# Editing a nanobody against a GRAM domain-containing protein

The target was a GRAM domain-containing protein from Bacteroidota.

Target sequence: MSANIREKLEAEKIVKDEPAMWVDSASVMQNGRLILTSKHLVFMLNDAQNAAITIDLDTINAISNETVLVDSNIMSVTYLQYDNVKFSVLNYEDWEKAIEGQRIQPHI

Starting nanobody, numbered sequentially along the chain: QVQLQESGGGLVQPGGSLRLSCAASGTLEDIALLGWYRQAPGKERELVASIFVSGSTKYAESVEGRFTISRDNVKNTLYLQMNSLKPEDTAMYYCRDYAWQSWGQGTQVTVSS

Computed backbone of the complex, before any changes:
Amino acid sequence: MSANIREKLEAEKIVKDEPAMWVDSASVMQNGRLILTSKHLVFMLNDAQNAAITIDLDTINAISNETVLVDSNIMSVTYLQYDNVKFSVLNYEDWEKAIEGQRIQPHI
Amino acid sequence: QVQLQESGGGLVQPGGSLRLSCAASGTLEDIALLGWYRQAPGKERELVASIFVSGSTKYAESVEGRFTISRDNVKNTLYLQMNSLKPEDTAMYYCRDYAWQSWGQGTQVTVSS
Repeated sequence: MSANIREKLEAEKIVKDEPAMWVDSASVMQNGRLILTSKHLVFMLNDAQNAAITIDLDTINAISNETVLVDSNIMSVTYLQYDNVKFSVLNYEDWEKAIEGQRIQPHI
Repeated sequence: QVQLQESGGGLVQPGGSLRLSCAASGTLEDIALLGWYRQAPGKERELVASIFVSGSTKYAESVEGRFTISRDNVKNTLYLQMNSLKPEDTAMYYCRDYAWQSWGQGTQVTVSS
């Protein structure tokens, strides 16, 4: 299972692959890796063999930095019109630029 | 690709209860984030509840305190216990594995007096 997801991601050309945390709730974050390819944004838990969350880049509606928490780089991703997930990342601006560079959308 | 099959819907009176089930074709323990969504006719799909592999849960404000999401790794099944049902809860209910952007066929819940 993890070999299959790794092969898929590598075939798509990995653009960015960094430690990150999925923000489950205000008091709970799950450690993992956030991986960007030409087609997908994927979150994998550190010990898991499968993707936990997969987002098709062409379904993303909005990306924003959640500014409520001091010193947080919480990237909020809205996709499929209704879905929202949040990731704690090292640098929000770097992630925003990387994702926007892959989406090939002239407007938001 | 994990296939999901919803069941347990039906017709119930206001104030009643139902338990929805979602059977997975793969091993449920391998699925990190699962959720229940619903869609009423003419409305957008909305998140009802989600559960992480750690047991951590999240609920839509409209159902908090009335609905309980749970997973049973022995039976390989995701559940949604729905109590104190209201007409506003009438919708098609779907379970979802967040690792993929695919949906089951859904199960209809109708709350009517």

All structures and binding effects described here were computed, not measured.

## CDR3, CDR2 and their neighbours

The first candidate was S54A + Y98F. Binder S54, in CDR2, only grazed target D24 and Q30, while Y98, in CDR3, rested on target I53 and shared a backbone hydrogen bond with T54. Predicted binding was much weaker, and no reliable complex emerged. Each edit removed just a hydroxyl, and the original contacts did not explain so large an effect.

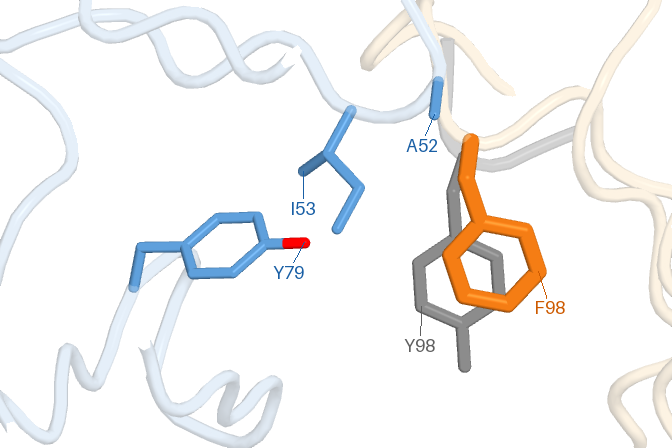
Y98F near target A52, I53 and Y79, with the old side chain gray, the new one orange and target residues blue. These views use one predicted model apiece and draw its polar contacts as dashes; the description keeps to bonds found in a majority of the models.

Y98L + Q101N changed the same tyrosine along with binder Q101, a CDR3 residue lying against target D56 and L80. The result was a large predicted loss, with no dependable binding position. Leucine may have been a poor substitute for a flat ring against target I53, though the shorter amide could also have contributed.

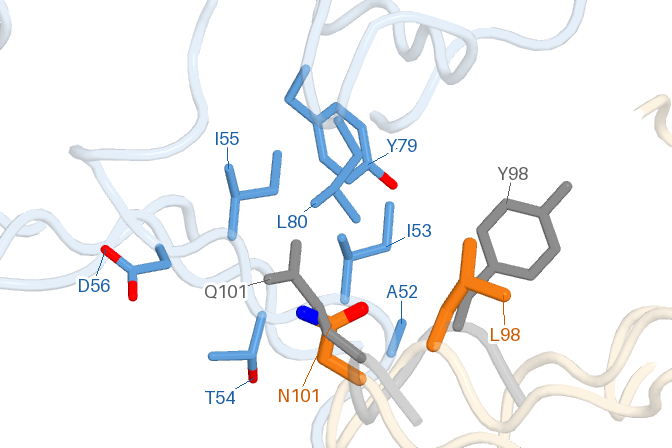
Y98L + Q101N beside target I53, T54, D56 and L80.

In L33S + F52Y, the edits fell on the binder's CDR1 leucine, which touched target W22 and I53, and its CDR2 phenylalanine, which touched W22, Q30 and L45. The pair was predicted to diminish binding sharply, leaving the placement uncertain. Both edits put hydroxyls into a largely nonpolar contact, where they may have lacked partners.

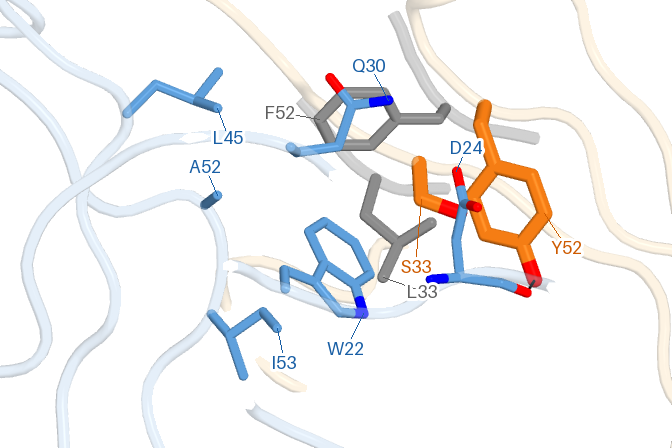
L33S + F52Y near target W22, Q30, L45 and I53.

## CDR1 and the surrounding contacts

Next came A32P + T57I. Binder A32, in CDR1, touched target A52, and T57, in CDR2, had no consistent partner. Predicted binding was improved, and this candidate became the baseline. P32 nestled against target L45, N50, A51 and A52, whereas I57 stayed out of steady contact. Binder L33 shifted from target W22 to A52, and S54 and S56 both hydrogen-bonded to target Q30, with S56 giving up its bond to D24. Proline plausibly filled a shallow recess and stiffened the loop, although an indirect effect of I57 could not be excluded.

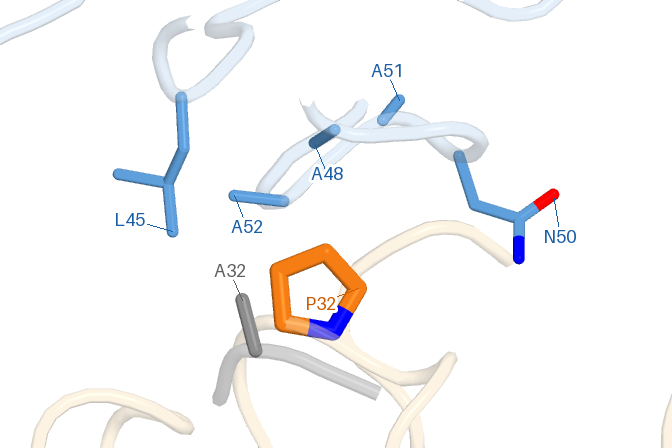
A32P beside target L45, N50, A51 and A52.

Y98K + Q101N replaced the binder's ring on target I53 and a glutamine that now only brushed the target around D56 and L80. Predicted binding was weaker. K98 kept the backbone bond to target T54 and formed a salt bridge with D83, but no longer lay against I53, and N101 just skimmed L80. The new charge pair apparently did not repay the lost nonpolar contact.

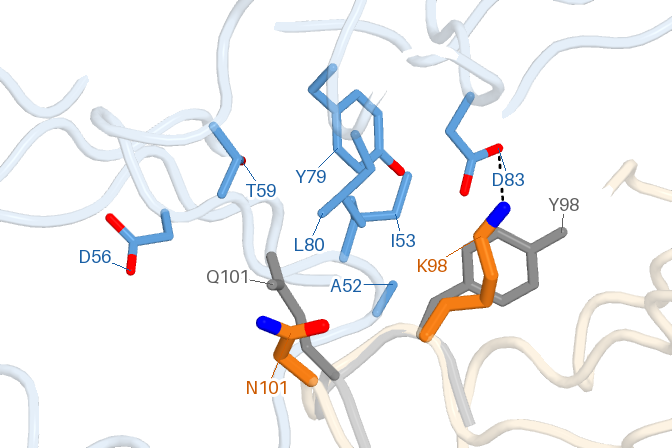
Y98K + Q101N near target I53, D56, L80 and D83.

L33I + S56D altered the binder leucine against target A52 and I53 and the serine hydrogen-bonded to Q30. Predicted binding fell steeply, and the nanobody found no convincing position. Isoleucine branches closer to the backbone than leucine and may have fitted badly, while aspartate may have been repelled by target D24 nearby.

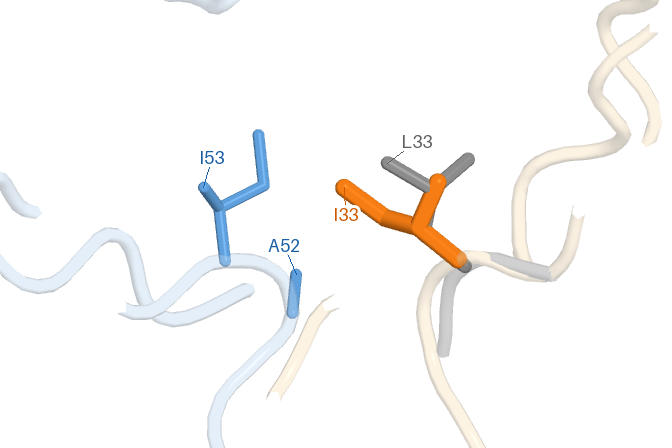
L33I, overlaid on the earlier pose, with target A52 and I53.

With K58G + Y98D, the binder exchanged a CDR2 lysine salt-bridged to target D24 and the tyrosine covering I53. A large predicted loss followed, without a trustworthy complex. Glycine could not keep the salt bridge, and aspartate would have brought negative charge to a nonpolar patch near target D83, so either edit could have been responsible.

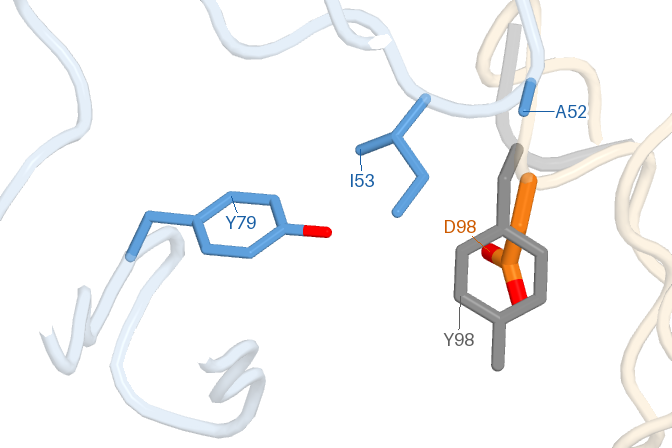
Y98D, overlaid on the earlier pose, with target A52, I53 and Y79.

D30S + P32W lay entirely in CDR1, where binder D30 made a backbone hydrogen bond to target N50 and P32 sat among L45, N50, A51 and A52. Predicted binding was greatly reduced, and the orientation was unresolved. Tryptophan was probably too bulky for the proline's niche, though the effect of serine was not tested separately.

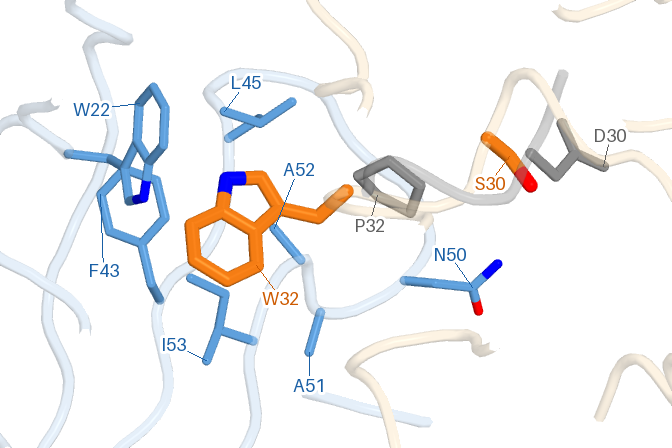
D30S + P32W, overlaid on the earlier pose, near target L45, N50, A51 and A52.

P32V + R96G changed that proline together with the binder's CDR3 arginine, which was salt-bridged to target D83. This was predicted to diminish binding severely, and no clear docking arrangement remained. Valine is close to proline in size but lacks its backbone constraint, and glycine removed the charge pair; either change may have loosened the interface.

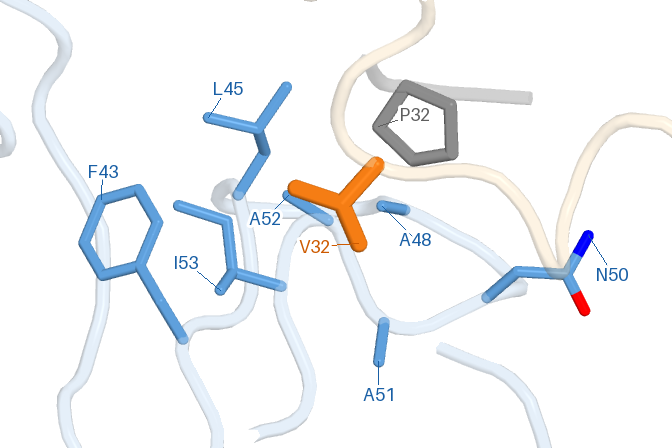
P32V, overlaid on the earlier pose, near target L45, N50, A51 and A52.

## The target's Q30 and A51–T54 surfaces

F52L + S54Y edited the binder ring lying on target W22, Q30 and L45 and the serine bonded to Q30. Predicted binding was far weaker, with no credible placement. Leucine would likely have covered less of the patch, while tyrosine may have crowded a spot suited to a short polar group.

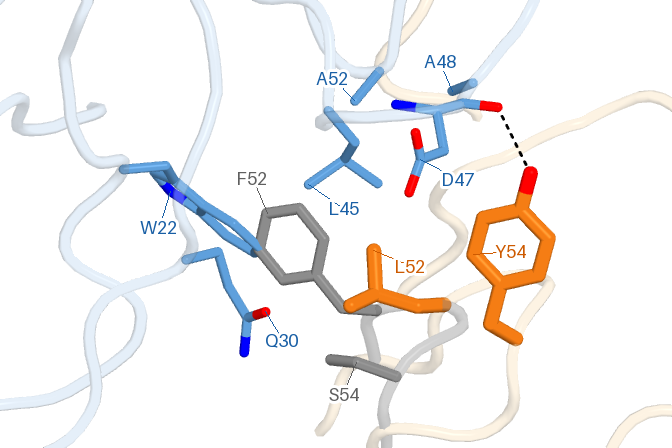
F52L + S54Y near target W22, Q30 and L45.

D30Y + A99I enlarged two binder residues: D30, with its backbone bond to target N50, and CDR3's A99, which touched target A51 and made a backbone hydrogen bond to T54. The candidate suffered a heavy predicted loss and could not be positioned reliably. A branched side chain at 99 may have held the backbones apart, although tyrosine could have disturbed CDR1 as well.

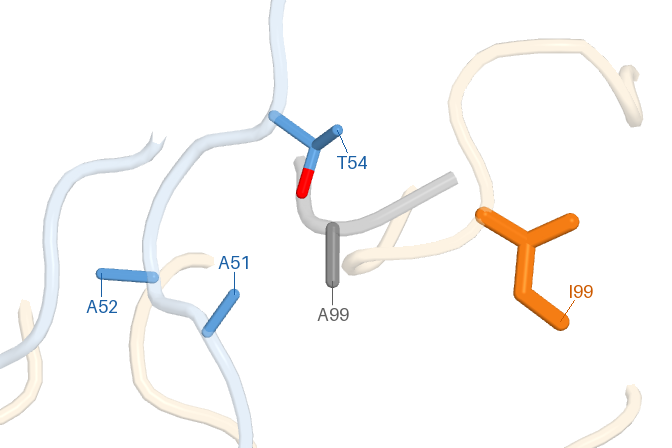
A99I, overlaid on the earlier pose, with target A51, A52 and T54.

F52W + Q101K revisited the binder phenylalanine on target W22, Q30 and L45 and the glutamine loosely adjoining D56. Predicted binding was essentially unchanged, so the baseline stayed. W52 additionally reached target F43 and A52, and K101 formed a salt bridge with D56. Elsewhere, binder E44 met target Y82 and A99 gained a backbone bond to target A52, but binder L33 lost target A52 and W103 lost Y82. The larger ring seemed to fit, with gains and losses perhaps cancelling.

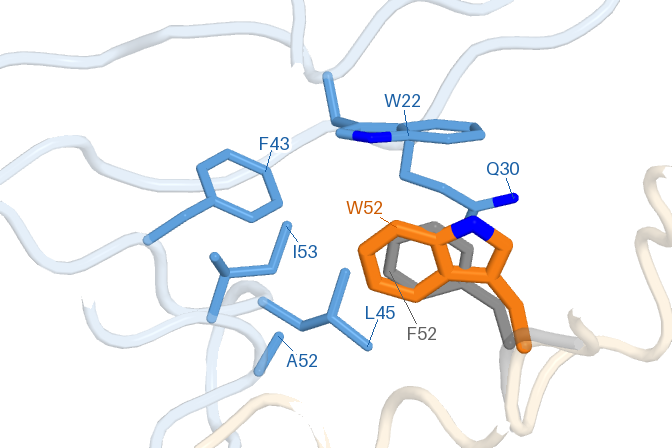
F52W among target W22, Q30, F43, L45 and A52.

P32H + Y98N substituted the binder proline beside target L45 and N50–A52 and the tyrosine over I53. Predicted binding dropped markedly, and the complex was poorly defined. Putting polar groups at both of these nonpolar contacts probably gave up too much packing.

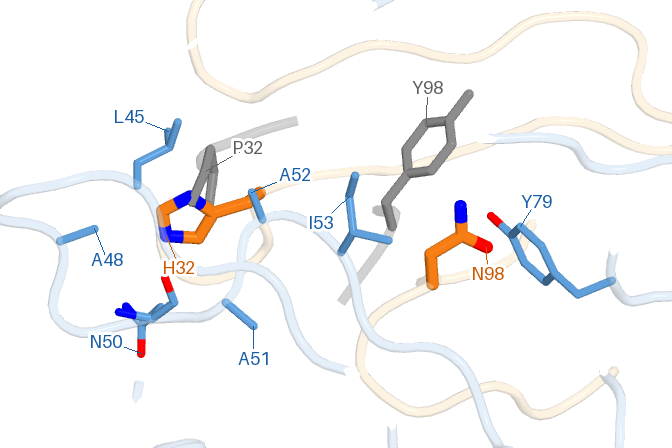
P32H + Y98N near target L45, A51, A52 and I53.

A99G + Q101N shortened the binder alanine that touched target A51 and bonded to T54, as well as the glutamine skimming the surface near D56 and L80. Predicted binding was stronger, and both edits entered the baseline. G99 gave up the A51 contact, kept the T54 bond and added a backbone-to-backbone bond with target A52. N101 hydrogen-bonded to the backbone of target T54, which it had not done in the earlier candidates. Removing the methyl may have let CDR3 settle closer to the target strand, bringing the asparagine within reach.

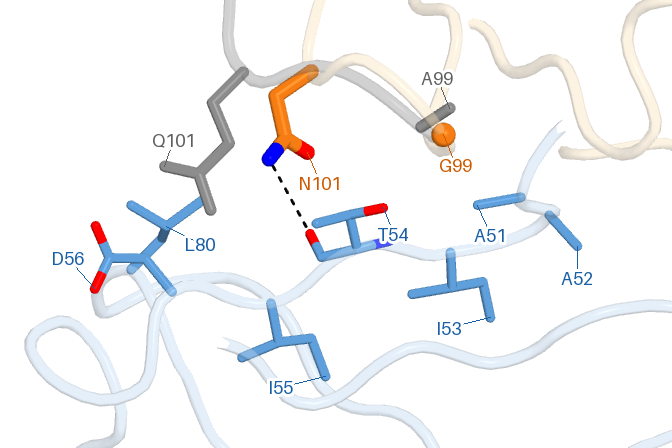
A99G + Q101N along target A51, A52, T54 and D56.

L33I + S54T made conservative changes to the binder leucine on target A52 and I53 and the serine bonded to Q30. Predicted binding was substantially reduced. I33 kept its partners and added target W22, but T54 of the binder lost the hydrogen bond and only grazed Q30. Packing also disappeared between binder Y37 and target Y82, binder F52 and target F43, and binder K58 and target D24. Branching near the backbone at either position may have nudged the whole interface out of alignment.

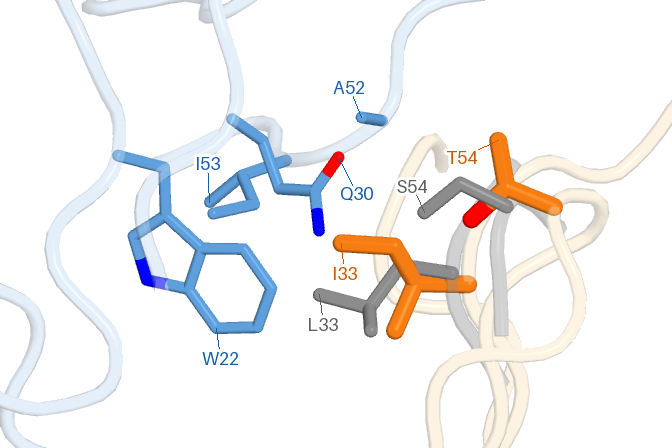
L33I + S54T near target W22, Q30, A52 and I53.

S56I + Y98F removed hydroxyls from the binder at the serine that touched and hydrogen-bonded to target Q30 and the tyrosine on I53. The pair was predicted to boost binding and became the new baseline. I56 lay against target Q30 without the hydrogen bond, and F98 preserved both the I53 contact and the backbone bond to target T54. Nonpolar packing may have served better at these sites, though the two contributions could not be separated. With phenylalanine accommodated here, S54A became the likelier cause of the first candidate's predicted loss.

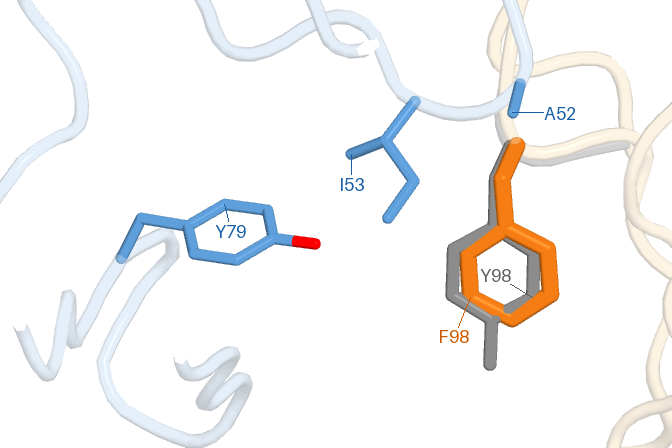
Y98F beside target A52, I53 and Y79.

L33A + F98Y trimmed the binder leucine contacting target A52 and I53 and restored the hydroxyl to the ring on I53. Predicted binding was much weaker, and no well-defined complex formed. Since earlier baselines had carried tyrosine at 98, the more probable cause was a gap left by alanine at 33.

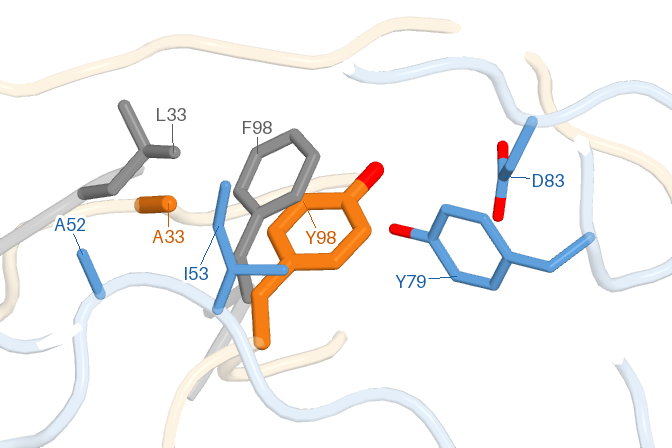
L33A + F98Y near target A52, I53 and Y79.

I56S + G99A reverted the binder isoleucine against target Q30 and the glycine bonded to target A52 and T54. The outcome was a large predicted loss. S56 regained its hydrogen bond to target Q30 and A99 its contact with A51, but the backbone bond to A52 vanished, as did the bond from binder N101 to target T54. This fitted the idea that glycine allowed a closer approach, although losing isoleucine may also have mattered.

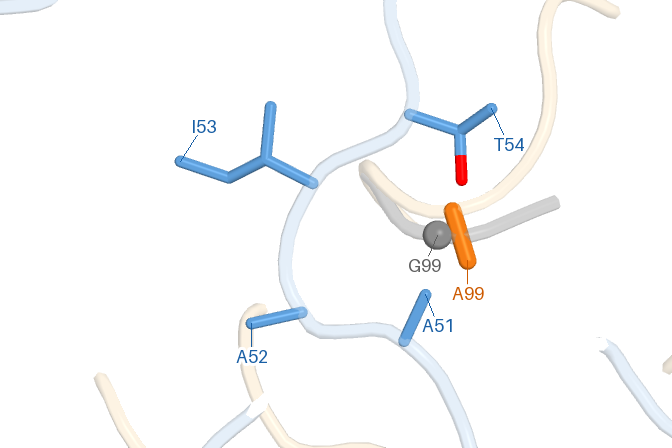
G99A beside target A51, A52, I53 and T54.

## The interface as a whole

The best design carried A32P + S56I + T57I + Y98F + A99G + Q101N. Its predicted binding was much stronger than that of the starting nanobody, and its interface was modelled with confidence.

Final sequence: QVQLQESGGGLVQPGGSLRLSCAASGTLEDIPLLGWYRQAPGKERELVASIFVSGIIKYAESVEGRFTISRDNVKNTLYLQMNSLKPEDTAMYYCRDFGWNSWGQGTQVTVSS

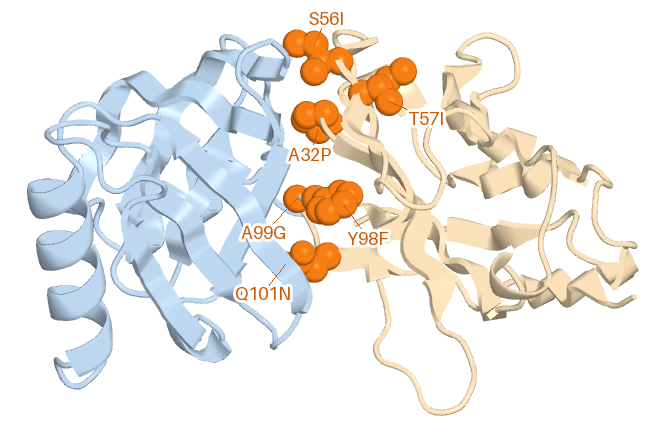
The final complex, with the target pale blue, the binder pale orange and side chains that differ from the start as orange spheres.

The predictions favored a binder whose CDR3 lay close along the target's A52–T54 strand. That meant an aromatic ring at binder position 98 over target I53, glycine at 99 to permit backbone hydrogen bonds, and, alongside that glycine, asparagine at 101 reaching the target T54 backbone. In CDR1, they favored compact proline at 32 against target L45 and N50–A52, and leucine at 33 against A52 and I53.

In CDR2, the preferred residues were an aromatic at 52 on target W22, Q30, F43 and L45, serine at 54 to hydrogen-bond with Q30, and isoleucine at 56 to lie against it. Binder K58 and R96 supplied positive charges for target D24 and D83, while framework Y37 and R45 engaged target D83 and Y82.

The changes to avoid, judging by the predictions, were bulk at binder positions 32 and 99, replacement of L33 or S54, nonaromatic residues at 98, and removal of either positive charge. Added salt bridges did not bring a predicted gain in the candidates that formed them. Because every edit came with a partner, these preferences remained inferences about combinations rather than isolated effects of single residues.